# Fitting a minibinder to the endopeptidase HyCI

The surface that this binder covers is built from two helical stretches and a neighbouring loop, with hydrophobic side chains at its centre and charged ones around its rim. It belongs to HyCI, the hydrogenase 3 maturation endopeptidase, here from the TACK group of archaea. The binder is a 64-residue miniprotein with three strands and a helix.

Target sequence: MSEDLKIRIKEALKGKFMVICIGNELRGDDGVGIYIGRRIKNALVTEFPESYIHRIRDERPESILFIDAVDFGGEPGSIIFSELKEIPSAISTHKLPLSLLIKILEEEGIKTRAYILGVQPKNIELGENLSPEVRRSAEMLISILRHII

Starting binder: QRPNFVIDVEAIPVPDDGRPVEVYEIWLRAAGSTKRYRVTLLADDPRPEERFVAFYRAFRRATQ

Predicted structure:
């Protein structure tokens, strides 16, 4: 399973790529992207991925990997990896939906393939710690990503 | 290449008699301008991308 995930990520990130880790460290498991991003190389770490639109335009990456907490109905700590356009649109009330960010990039003529590597959160209430399930998945992802990035 | 812009997003809970309804307020401003443009999207909008794209295109036309 983890080798299959590694192969899929590696295939997605062939060529020039950017990694954008998203989250809020003060909201429990919503900090998982930040946790991962600070422990791998060359990741941009932010609560506001839209602040990087112009850097994406200037860098012209062939692909972008977003790393974030994603509520896709899995068990806490479950991992999803997919091209972003293949995930049903949903508006999160606490973050700009990445689907809107992708629409901006398209309107700016930016041709890039966007991927999401998501971890299912358990608890996003006020707090600075990852739940055990989410932390365990984050550590596994950090190990995988260090072999790719 | 089009001029740079600034985007700000807020998610605001709006009480609704039994369940909260959240609203995105999305603000766009051309770099170097003080004029801001706003679109409001409901969290349960079935087609928020279409509304946003129309707003974004109008913003770009107004600030080209």
């Amino acid at each position: 399973m983890s080798e299959d995930l590694k192969i899929r990520i590696k295939e997605a990130l062939k060529g020039k790529f950017m990694v954008i880790c998203i989250g809020n460290e003060l909201r429990g498991d919503d900090g998982v992207g930040i946790y991962i991003g600070r422990r791998i190389k060359n990741a941009l770490v932010t609560e506001f991925p839209e602040s990087y639109i112009h850097r994406i335009r200037d860098e012209r990456p062939e692909s972008i990997l977003f790393i974030d907490a994603v509520d896709f109905g899995g068990e806490p700590g479950s991992i999803i990896f997919s091209e972003l356009k293949e995930i049903p649109s949903a508006i999160s009330t606490h973050k700009l939906p990445l689907s809107l960010l992708i629409k901006i990039l398209e309107e700016e003529g930016i041709k890039t393939r966007a991927y999401i590597l998501g971890v299912q959160p358990k608890n996003i209430e006020l707090g600075e710690n990852l739940s055990p399930e989410v932390r365990r998945s984050a550590e596994m992802l950090i190990s995988i990503l260090r072999h790719i990035i | 290449q089009r001029p740079n812009f600034v985007i700000d997003v807020e998610a605001i809970p709006v009480p609704d008699d039994g369940r909260p309804v959240e609203v995105y307020e999305i603000w766009l401003r051309a770099a170097g301008s003080t004029k801001r443009y706003r679109v409001t999207l409901l969290a349960d909008d079935p087609r928020p991308e279409e509304r946003f794209v129309a707003f974004y295109r109008a913003f770009r036309r107004a600030t080209q």

All structures and outcomes here are computed predictions, and none comes from an assay.

At the outset, the binder's N-terminal loop and first strand run along the target's Glu50, Ile53, His54 and Arg57, while its second strand meets the target loop around Pro97. The binder's helix lies against the target's Leu100, Lys103, Ile104, Glu107 and Glu108. Each mutant is made from, and compared with, the best design so far, called the template.

## Phenylalanine in place of Arg60

This mutation in the binder's helix is predicted to be damaging. Arg60 forms a salt bridge with the target's Glu108, although it also lies near the target's positively charged Arg57. Phenylalanine removes attraction and repulsion together, and the mutant has no reliable modelled position on the target. The salt bridge probably outweighs the repulsion, and arginine stays.

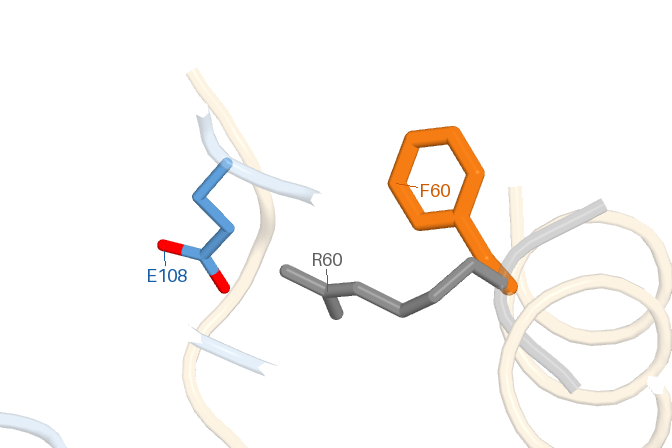
Phenylalanine in place of Arg60 near the target's Glu108, with the old side chain gray, the new one orange and target residues blue. Each close-up shows one of several predicted models, with close polar atoms joined by dashes; the text goes by what most predictions agree on, which may be fewer bonds.

## Tyrosine in place of Phe5, asparagine in place of Val9, histidine in place of Ala43

The triple mutant scores below the template and is dropped. In the first strand, Phe5 rests on the target's Ile53 and His54, and Val9 on its Leu96, while the loop residue Ala43 only grazes the target's Ile91. Adding polar groups at these largely nonpolar contacts may be costly, but the binding mode is uncertain and no single mutation can be blamed.

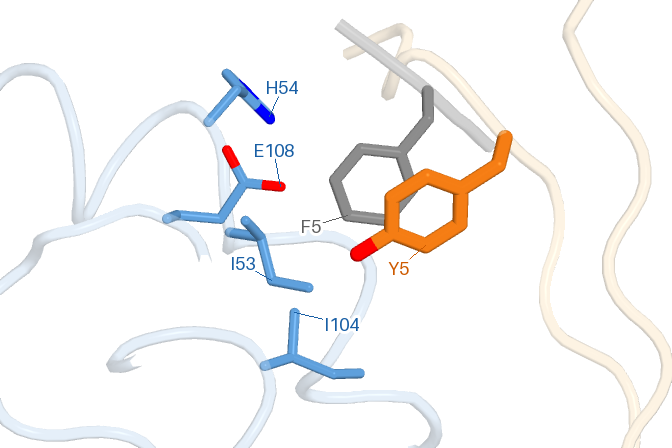
Tyrosine in place of Phe5, with the target's Ile53, His54, Ile104 and Glu108.

## Isoleucine in place of Pro48

The mutant scores far above the template. The contacts do not explain why: both proline and isoleucine merely brush the target's Leu100, and the binder's Glu49 actually stops packing against the target's Ser99. Position 48 is in the helix, so freeing the backbone from proline's ring might help the neighbouring side chains settle. This mutant becomes the template.

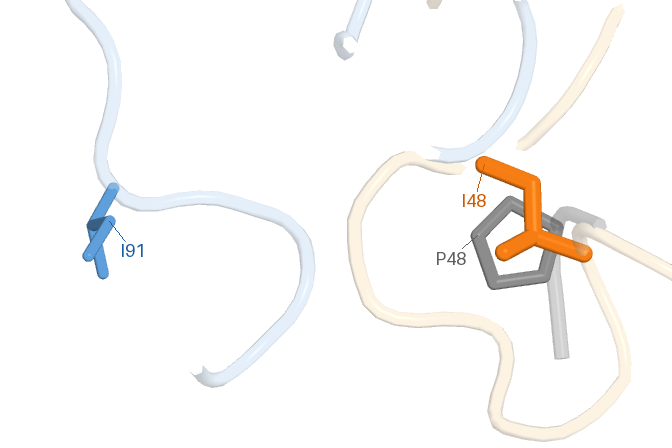
Isoleucine in place of Pro48, with the target's Ile91.

## Glutamate in place of Phe5

Placing an acid in the first strand is predicted to be damaging. Phe5 packs against the target's Ile53 and His54 and makes a backbone hydrogen bond to His54, whereas glutamate offers only a backbone bond to the target's Arg57. The binder's Val9 and Ala11 gain packing, but Asn4 loses its contacts and Arg2 its salt bridge. A charged group seems a poor cover for Ile53, and Phe5 is retained.

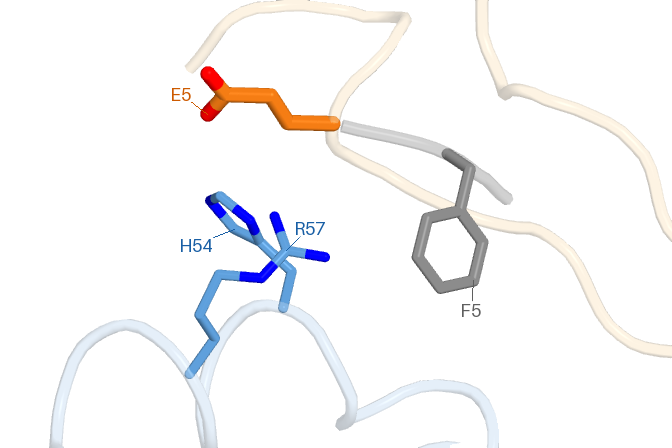
Glutamate in place of Phe5 near the target's His54 and Arg57, with the old binder laid onto the new pose.

## Aspartate in place of Asn4, alanine in place of Val9, asparagine in place of Tyr24

Together these mutations score far below the template, which stands. In the template, Asn4 hydrogen-bonds to the target's Arg57, Val9 lies against its Lys95 and Leu96, and Tyr24, in the second strand, covers its Lys95 and Pro97. Two side chains facing the same target loop thus shrink at once. The mutant cannot be placed with confidence, and the three effects cannot be separated here.

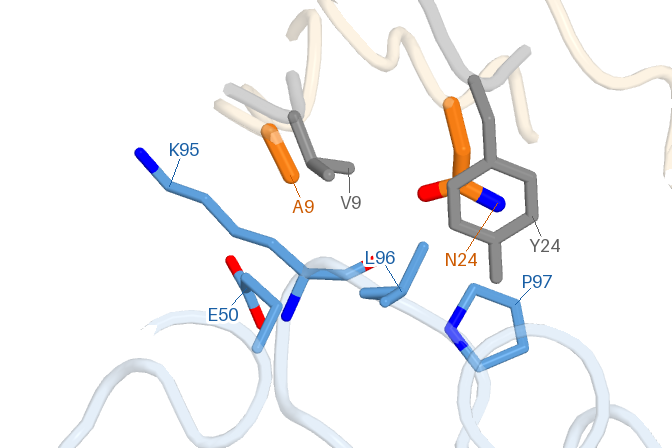
Alanine in place of Val9 and asparagine in place of Tyr24, laid onto the earlier pose beside the target's Glu50, Lys95, Leu96 and Pro97.

## Aspartate in place of Asn4, leucine in place of Ile7, phenylalanine in place of Ile48

This combination is predicted to be severely damaging and is discarded. Some contacts look attractive: Asp4 forms a salt bridge with the target's Arg57, and Phe48 packs on its Leu100. However, Leu7 touches only the target's Glu50, where isoleucine also reaches Leu96. The binder's Phe5 leaves the target's His54, which Pro3 now meets, and Arg2 loses its salt bridge. Which mutation causes the decline is unresolved.

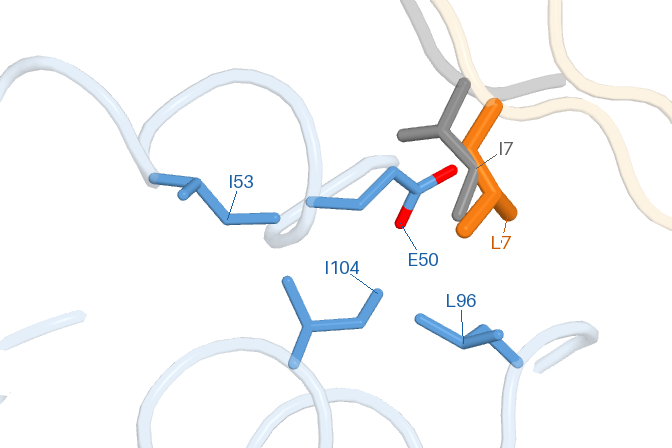
Leucine in place of Ile7, with the target's Glu50, Ile53, Leu96 and Ile104.

## Serine in place of Gln1

The mutation is predicted to be tolerated, scoring about level with the template. Neither residue makes a lasting contact with the target, as is common at a flexible chain end. The template keeps Gln1.

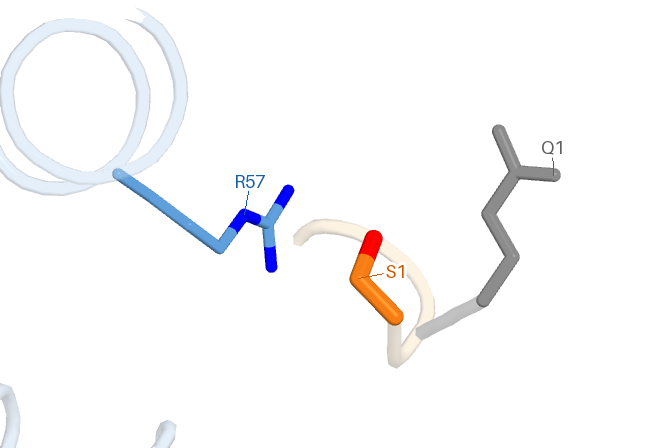
Serine in place of Gln1, with the target's Arg57.

## Leucine in place of Ile26, tyrosine in place of Glu49, aspartate in place of Arg60

The resulting mutant scores far below the template and is set aside. Ile26, in the second strand, hardly reaches the target, but the two helix residues are well connected. Glu49 hydrogen-bonds to the target's Ser99 and pairs with its Lys103, and Arg60 pairs with its Glu108. Both salt bridges become impossible, and aspartate would present a like charge to Glu108. These are plausible causes, although no dependable complex emerges to confirm them.

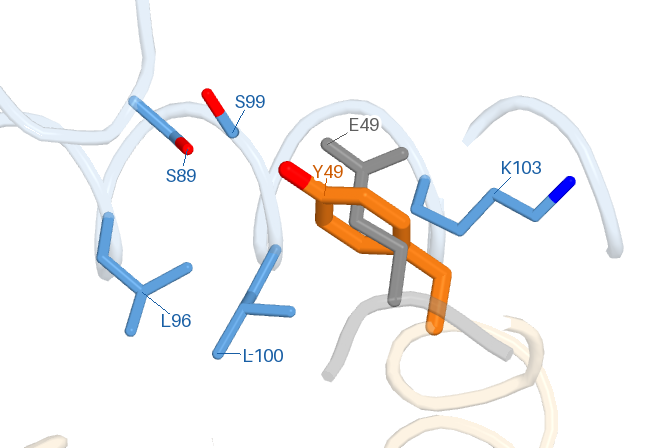
Tyrosine in place of Glu49, with the target's Ser89, Leu96, Ser99, Leu100 and Lys103.

## Phenylalanine in place of Ile7, methionines in place of Glu49 and Phe52

Heavy damage is predicted for this trio, so the template is unchanged. Ile7 fits against the target's Glu50 and Leu96, Glu49 pairs with its Lys103, and Phe52 covers its Leu100 and Ile104. All three replacements are hydrophobic, yet the mutant finds no convincing pose. Hydrophobicity alone probably cannot substitute for matching shape and charge.

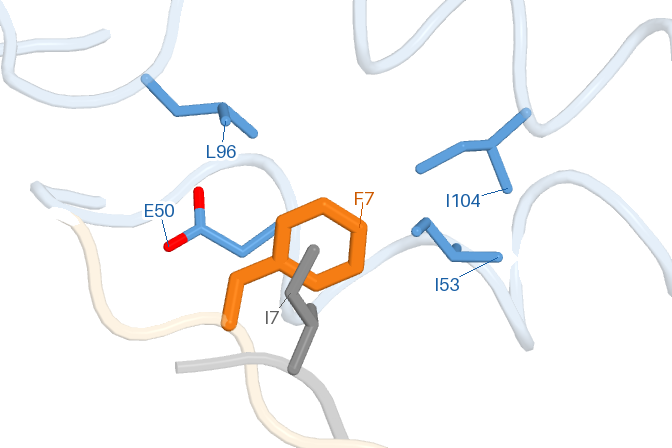
Phenylalanine in place of Ile7, with the target's Glu50, Ile53, Leu96 and Ile104.

## Tyrosine in place of Arg60

With tyrosine in this helix position, the binder scores far below the template. The salt bridge to the target's Glu108 disappears, and although a hydroxyl could in principle bond to that carboxylate, Tyr60 makes no persistent contact. The binder's Val9 also loses touch with the target's Lys95. Both aromatic replacements suggest that position 60 needs its positive charge, and arginine remains.

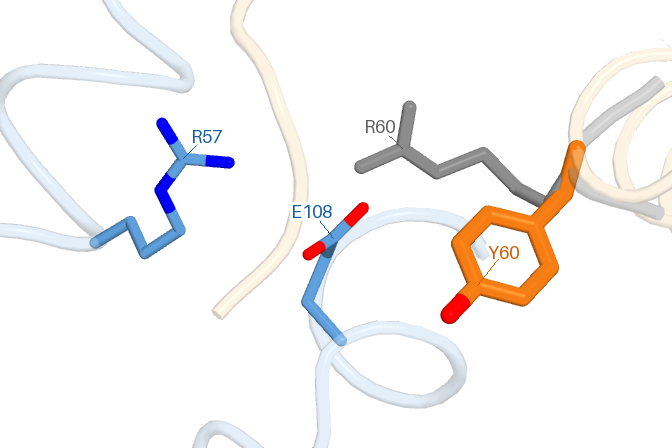
Tyrosine in place of Arg60, with the target's Arg57 and Glu108.

## Glutamine in place of Glu49

This chemically small mutation is predicted to be highly damaging. Glutamine still packs against the target's Lys103, but loses the salt bridge to it, the hydrogen bond to Ser99 and the contact with Leu100. Far away, the binder's Arg2 and Asn4 lose contacts too. Since the two side chains are almost the same size, the carboxylate is the likely reason that Glu49 works, and it is kept.

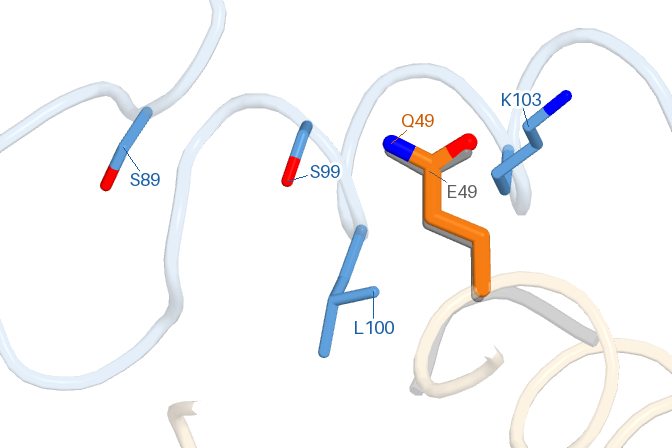
Glutamine in place of Glu49, with the target's Ser89, Ser99, Leu100 and Lys103.

## Leucine in place of Phe52

The leucine mutant scores below the template. It touches the same target residues as phenylalanine, Leu100 and Ile104, but the surroundings adjust. The binder's Phe5 and Ile48 gain packing, while Glu49 loses its bond to the target's Ser99 and Val53 leaves the target's Lys103. The larger ring may fill the centre better and so hold the helix in position. Phe52 stays.

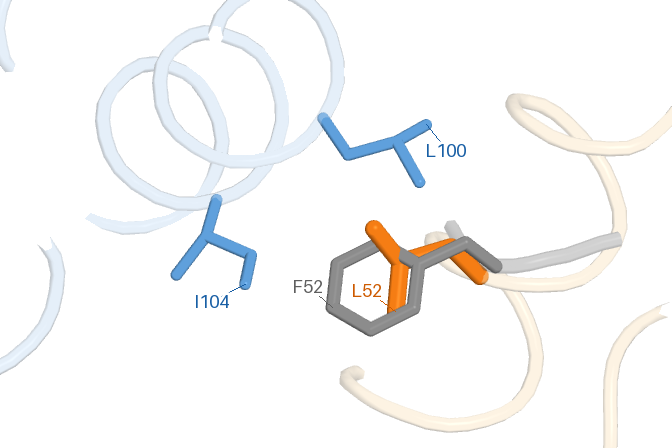
Leucine in place of Phe52, with the target's Leu100 and Ile104.

## Tyrosine in place of Asn4

A ring in the N-terminal loop is predicted to be damaging. Tyrosine preserves the packing on the target's His54 but gives up asparagine's hydrogen bond to its Arg57, and the binder's Val9 and Tyr56 each lose a packing contact. A short side chain able to accept a bond from the arginine appears to fit better, and the mutation is dropped.

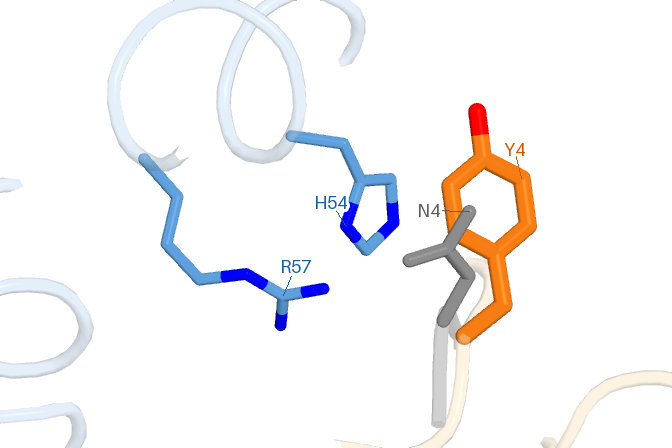
Tyrosine in place of Asn4, with the target's His54 and Arg57.

## Tryptophan in place of Val9, tyrosine in place of Glu49, leucine in place of Tyr56

This mutant scores far below the template and goes no further. Its rings do find partners: Trp9 adds a hydrogen bond to the target's Glu50 and packing on its His94, while Tyr49 bonds to its Ser99. But Tyr49 cannot form the salt bridge with the target's Lys103, and Leu56 lacks the hydroxyl that bonds to its Glu108. The binder's Arg2 also loses its bridge to Glu108. The added packing apparently fails to repay these polar losses.

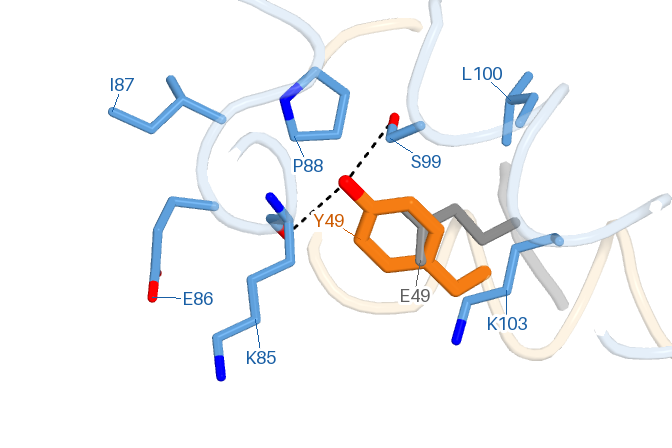
Tyrosine in place of Glu49, with target residues including Pro88, Ser99, Leu100 and Lys103.

## Glutamate in place of Pro13, isoleucine in place of Val39, arginine in place of Leu42

The set is predicted to be tolerated, with essentially no change in standing. Position 13 is in a loop and positions 39 and 42 are in the third strand, and none engages the target before or after. That probably explains how two new charges can be accommodated. The binder's Ile48 gains packing on the target's Leu100, but the template is not replaced.

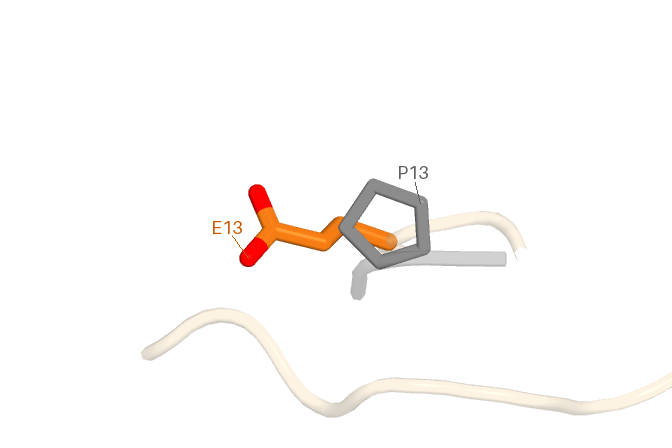
Glutamate in place of Pro13, with no target residue close enough to be drawn.

## Proline in place of Val53

Here the prediction is of severe damage. Val53 sits within the helix, against the target's Lys103 and Glu107. Proline lacks the backbone hydrogen needed for helical hydrogen bonding and probably distorts the segment carrying the binder's Phe52 and Tyr56. No trustworthy pose is found, and valine is retained.

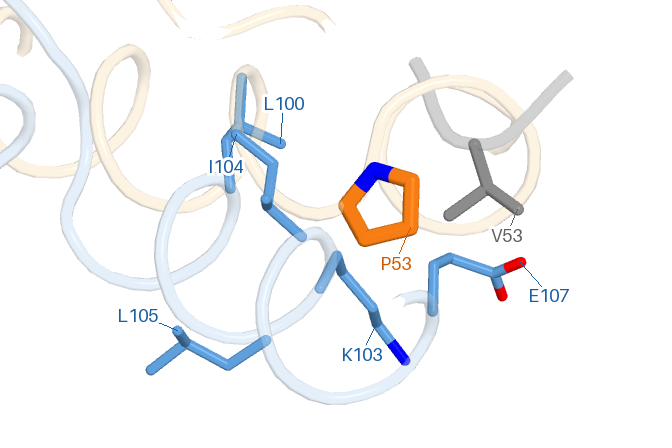
Proline in place of Val53, laid onto the earlier pose beside the target's Leu100, Lys103, Ile104, Leu105 and Glu107.

## Alanine in place of Glu49, phenylalanine in place of Val53, glutamine in place of Arg57

These three helix mutations score far below the template and are abandoned. They remove the partners of two target charges, since Glu49 pairs with Lys103 and the binder's Arg57 with Glu107. They also put a bulky ring where valine fits against those same target residues. The mutant's placement is uncertain, and any of the three could contribute.

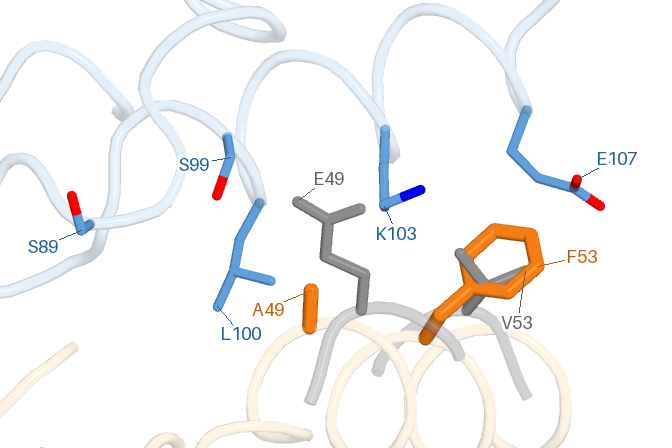
Alanine in place of Glu49 and phenylalanine in place of Val53, with the target's Ser89, Ser99, Leu100, Lys103 and Glu107.

## Serine in place of Gln1, aspartate in place of Asn4, alanine in place of Val9

This combination is predicted to be advantageous and becomes the template. Ser1 hydrogen-bonds to the target's Asp58, Asp4 replaces a hydrogen bond to its Arg57 with a salt bridge, and Ala9 still packs on its Lys95 and Leu96. The binder's Pro3 takes over from Phe5 against the target's His54, and Ile26 gains contact with Leu96, while Arg2 loses its salt bridge.

Serine alone makes no difference, and the other two mutations also occur in mutants that score far lower, so the credit belongs to the set. The earlier mutant with both Asp4 and Ala9 has asparagine at position 24 and lacks Ser1, which points to the loss of Tyr24 as its likely problem.

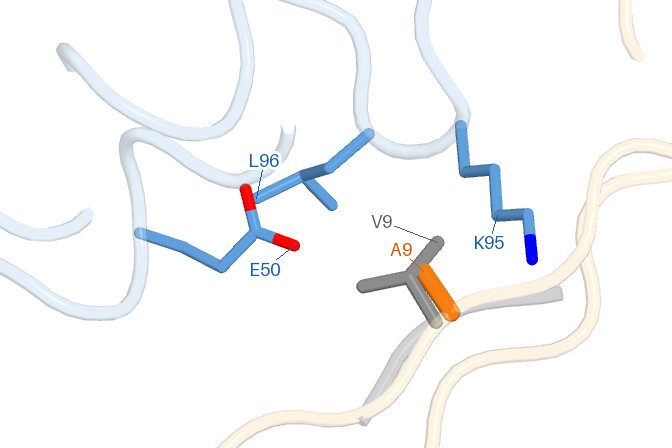
Alanine in place of Val9, with the target's Glu50, Lys95 and Leu96.

## Valine in place of Ile7, asparagine in place of Tyr24, alanine in place of Ser33

The mutant scores far below the new template, which is kept. Ser33 lies in a loop with no regular target contact, but Ile7 packs on the target's Glu50 and Tyr24 on its Pro97. Both side chains shrink, and the binding mode becomes doubtful. Suspicion again falls on losing the ring against the proline, although that mutation is never tested alone.

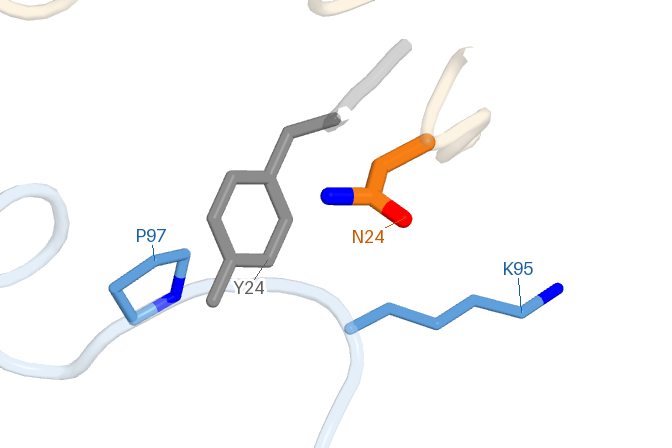
Asparagine in place of Tyr24, with the target's Lys95 and Pro97.

## The resulting binder

The best design carries serine in place of Gln1, aspartate in place of Asn4, alanine in place of Val9 and isoleucine in place of Pro48. It scores far above the starting binder, and its interface is predicted with confidence.

Final binder: SRPDFVIDAEAIPVPDDGRPVEVYEIWLRAAGSTKRYRVTLLADDPRIEERFVAFYRAFRRATQ

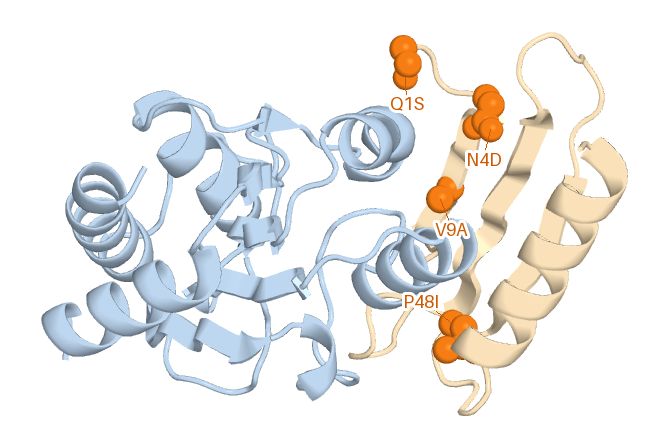
The whole final complex, with the target pale blue, the binder pale orange and the side chains that differ from the start as orange spheres.

## What this surface asks of a binder

The predictions favor an intact helix with a hydrophobic centre and matched charges on either side. The binder's Phe52 covers the target's Leu100 and Ile104, flanked by the compact Val53 and by Tyr56, which hydrogen-bonds to the target's Glu108. An acid at position 49 answers the target's Lys103, and arginines at 57 and 60 answer its Glu107 and Glu108. Single mutations support Glu49, Phe52 and Arg60 most directly, and they favor isoleucine over proline at 48.

Along the strands, the preferred design keeps Phe5 against the target's Ile53, Ile7 against its Glu50 and Tyr24 against its Pro97. It combines a small residue at 9 with Asp4 facing the target's Arg57 and Ser1 facing its Asp58. Positions 13, 39 and 42 appear to allow more freedom.

The changes to avoid, by these predictions, are neutralizing Glu49 or Arg60, shrinking Phe52, and placing proline at 53, an acid at 5 or tyrosine at 4. Replacing the ring at 24 also looks risky, on less direct evidence.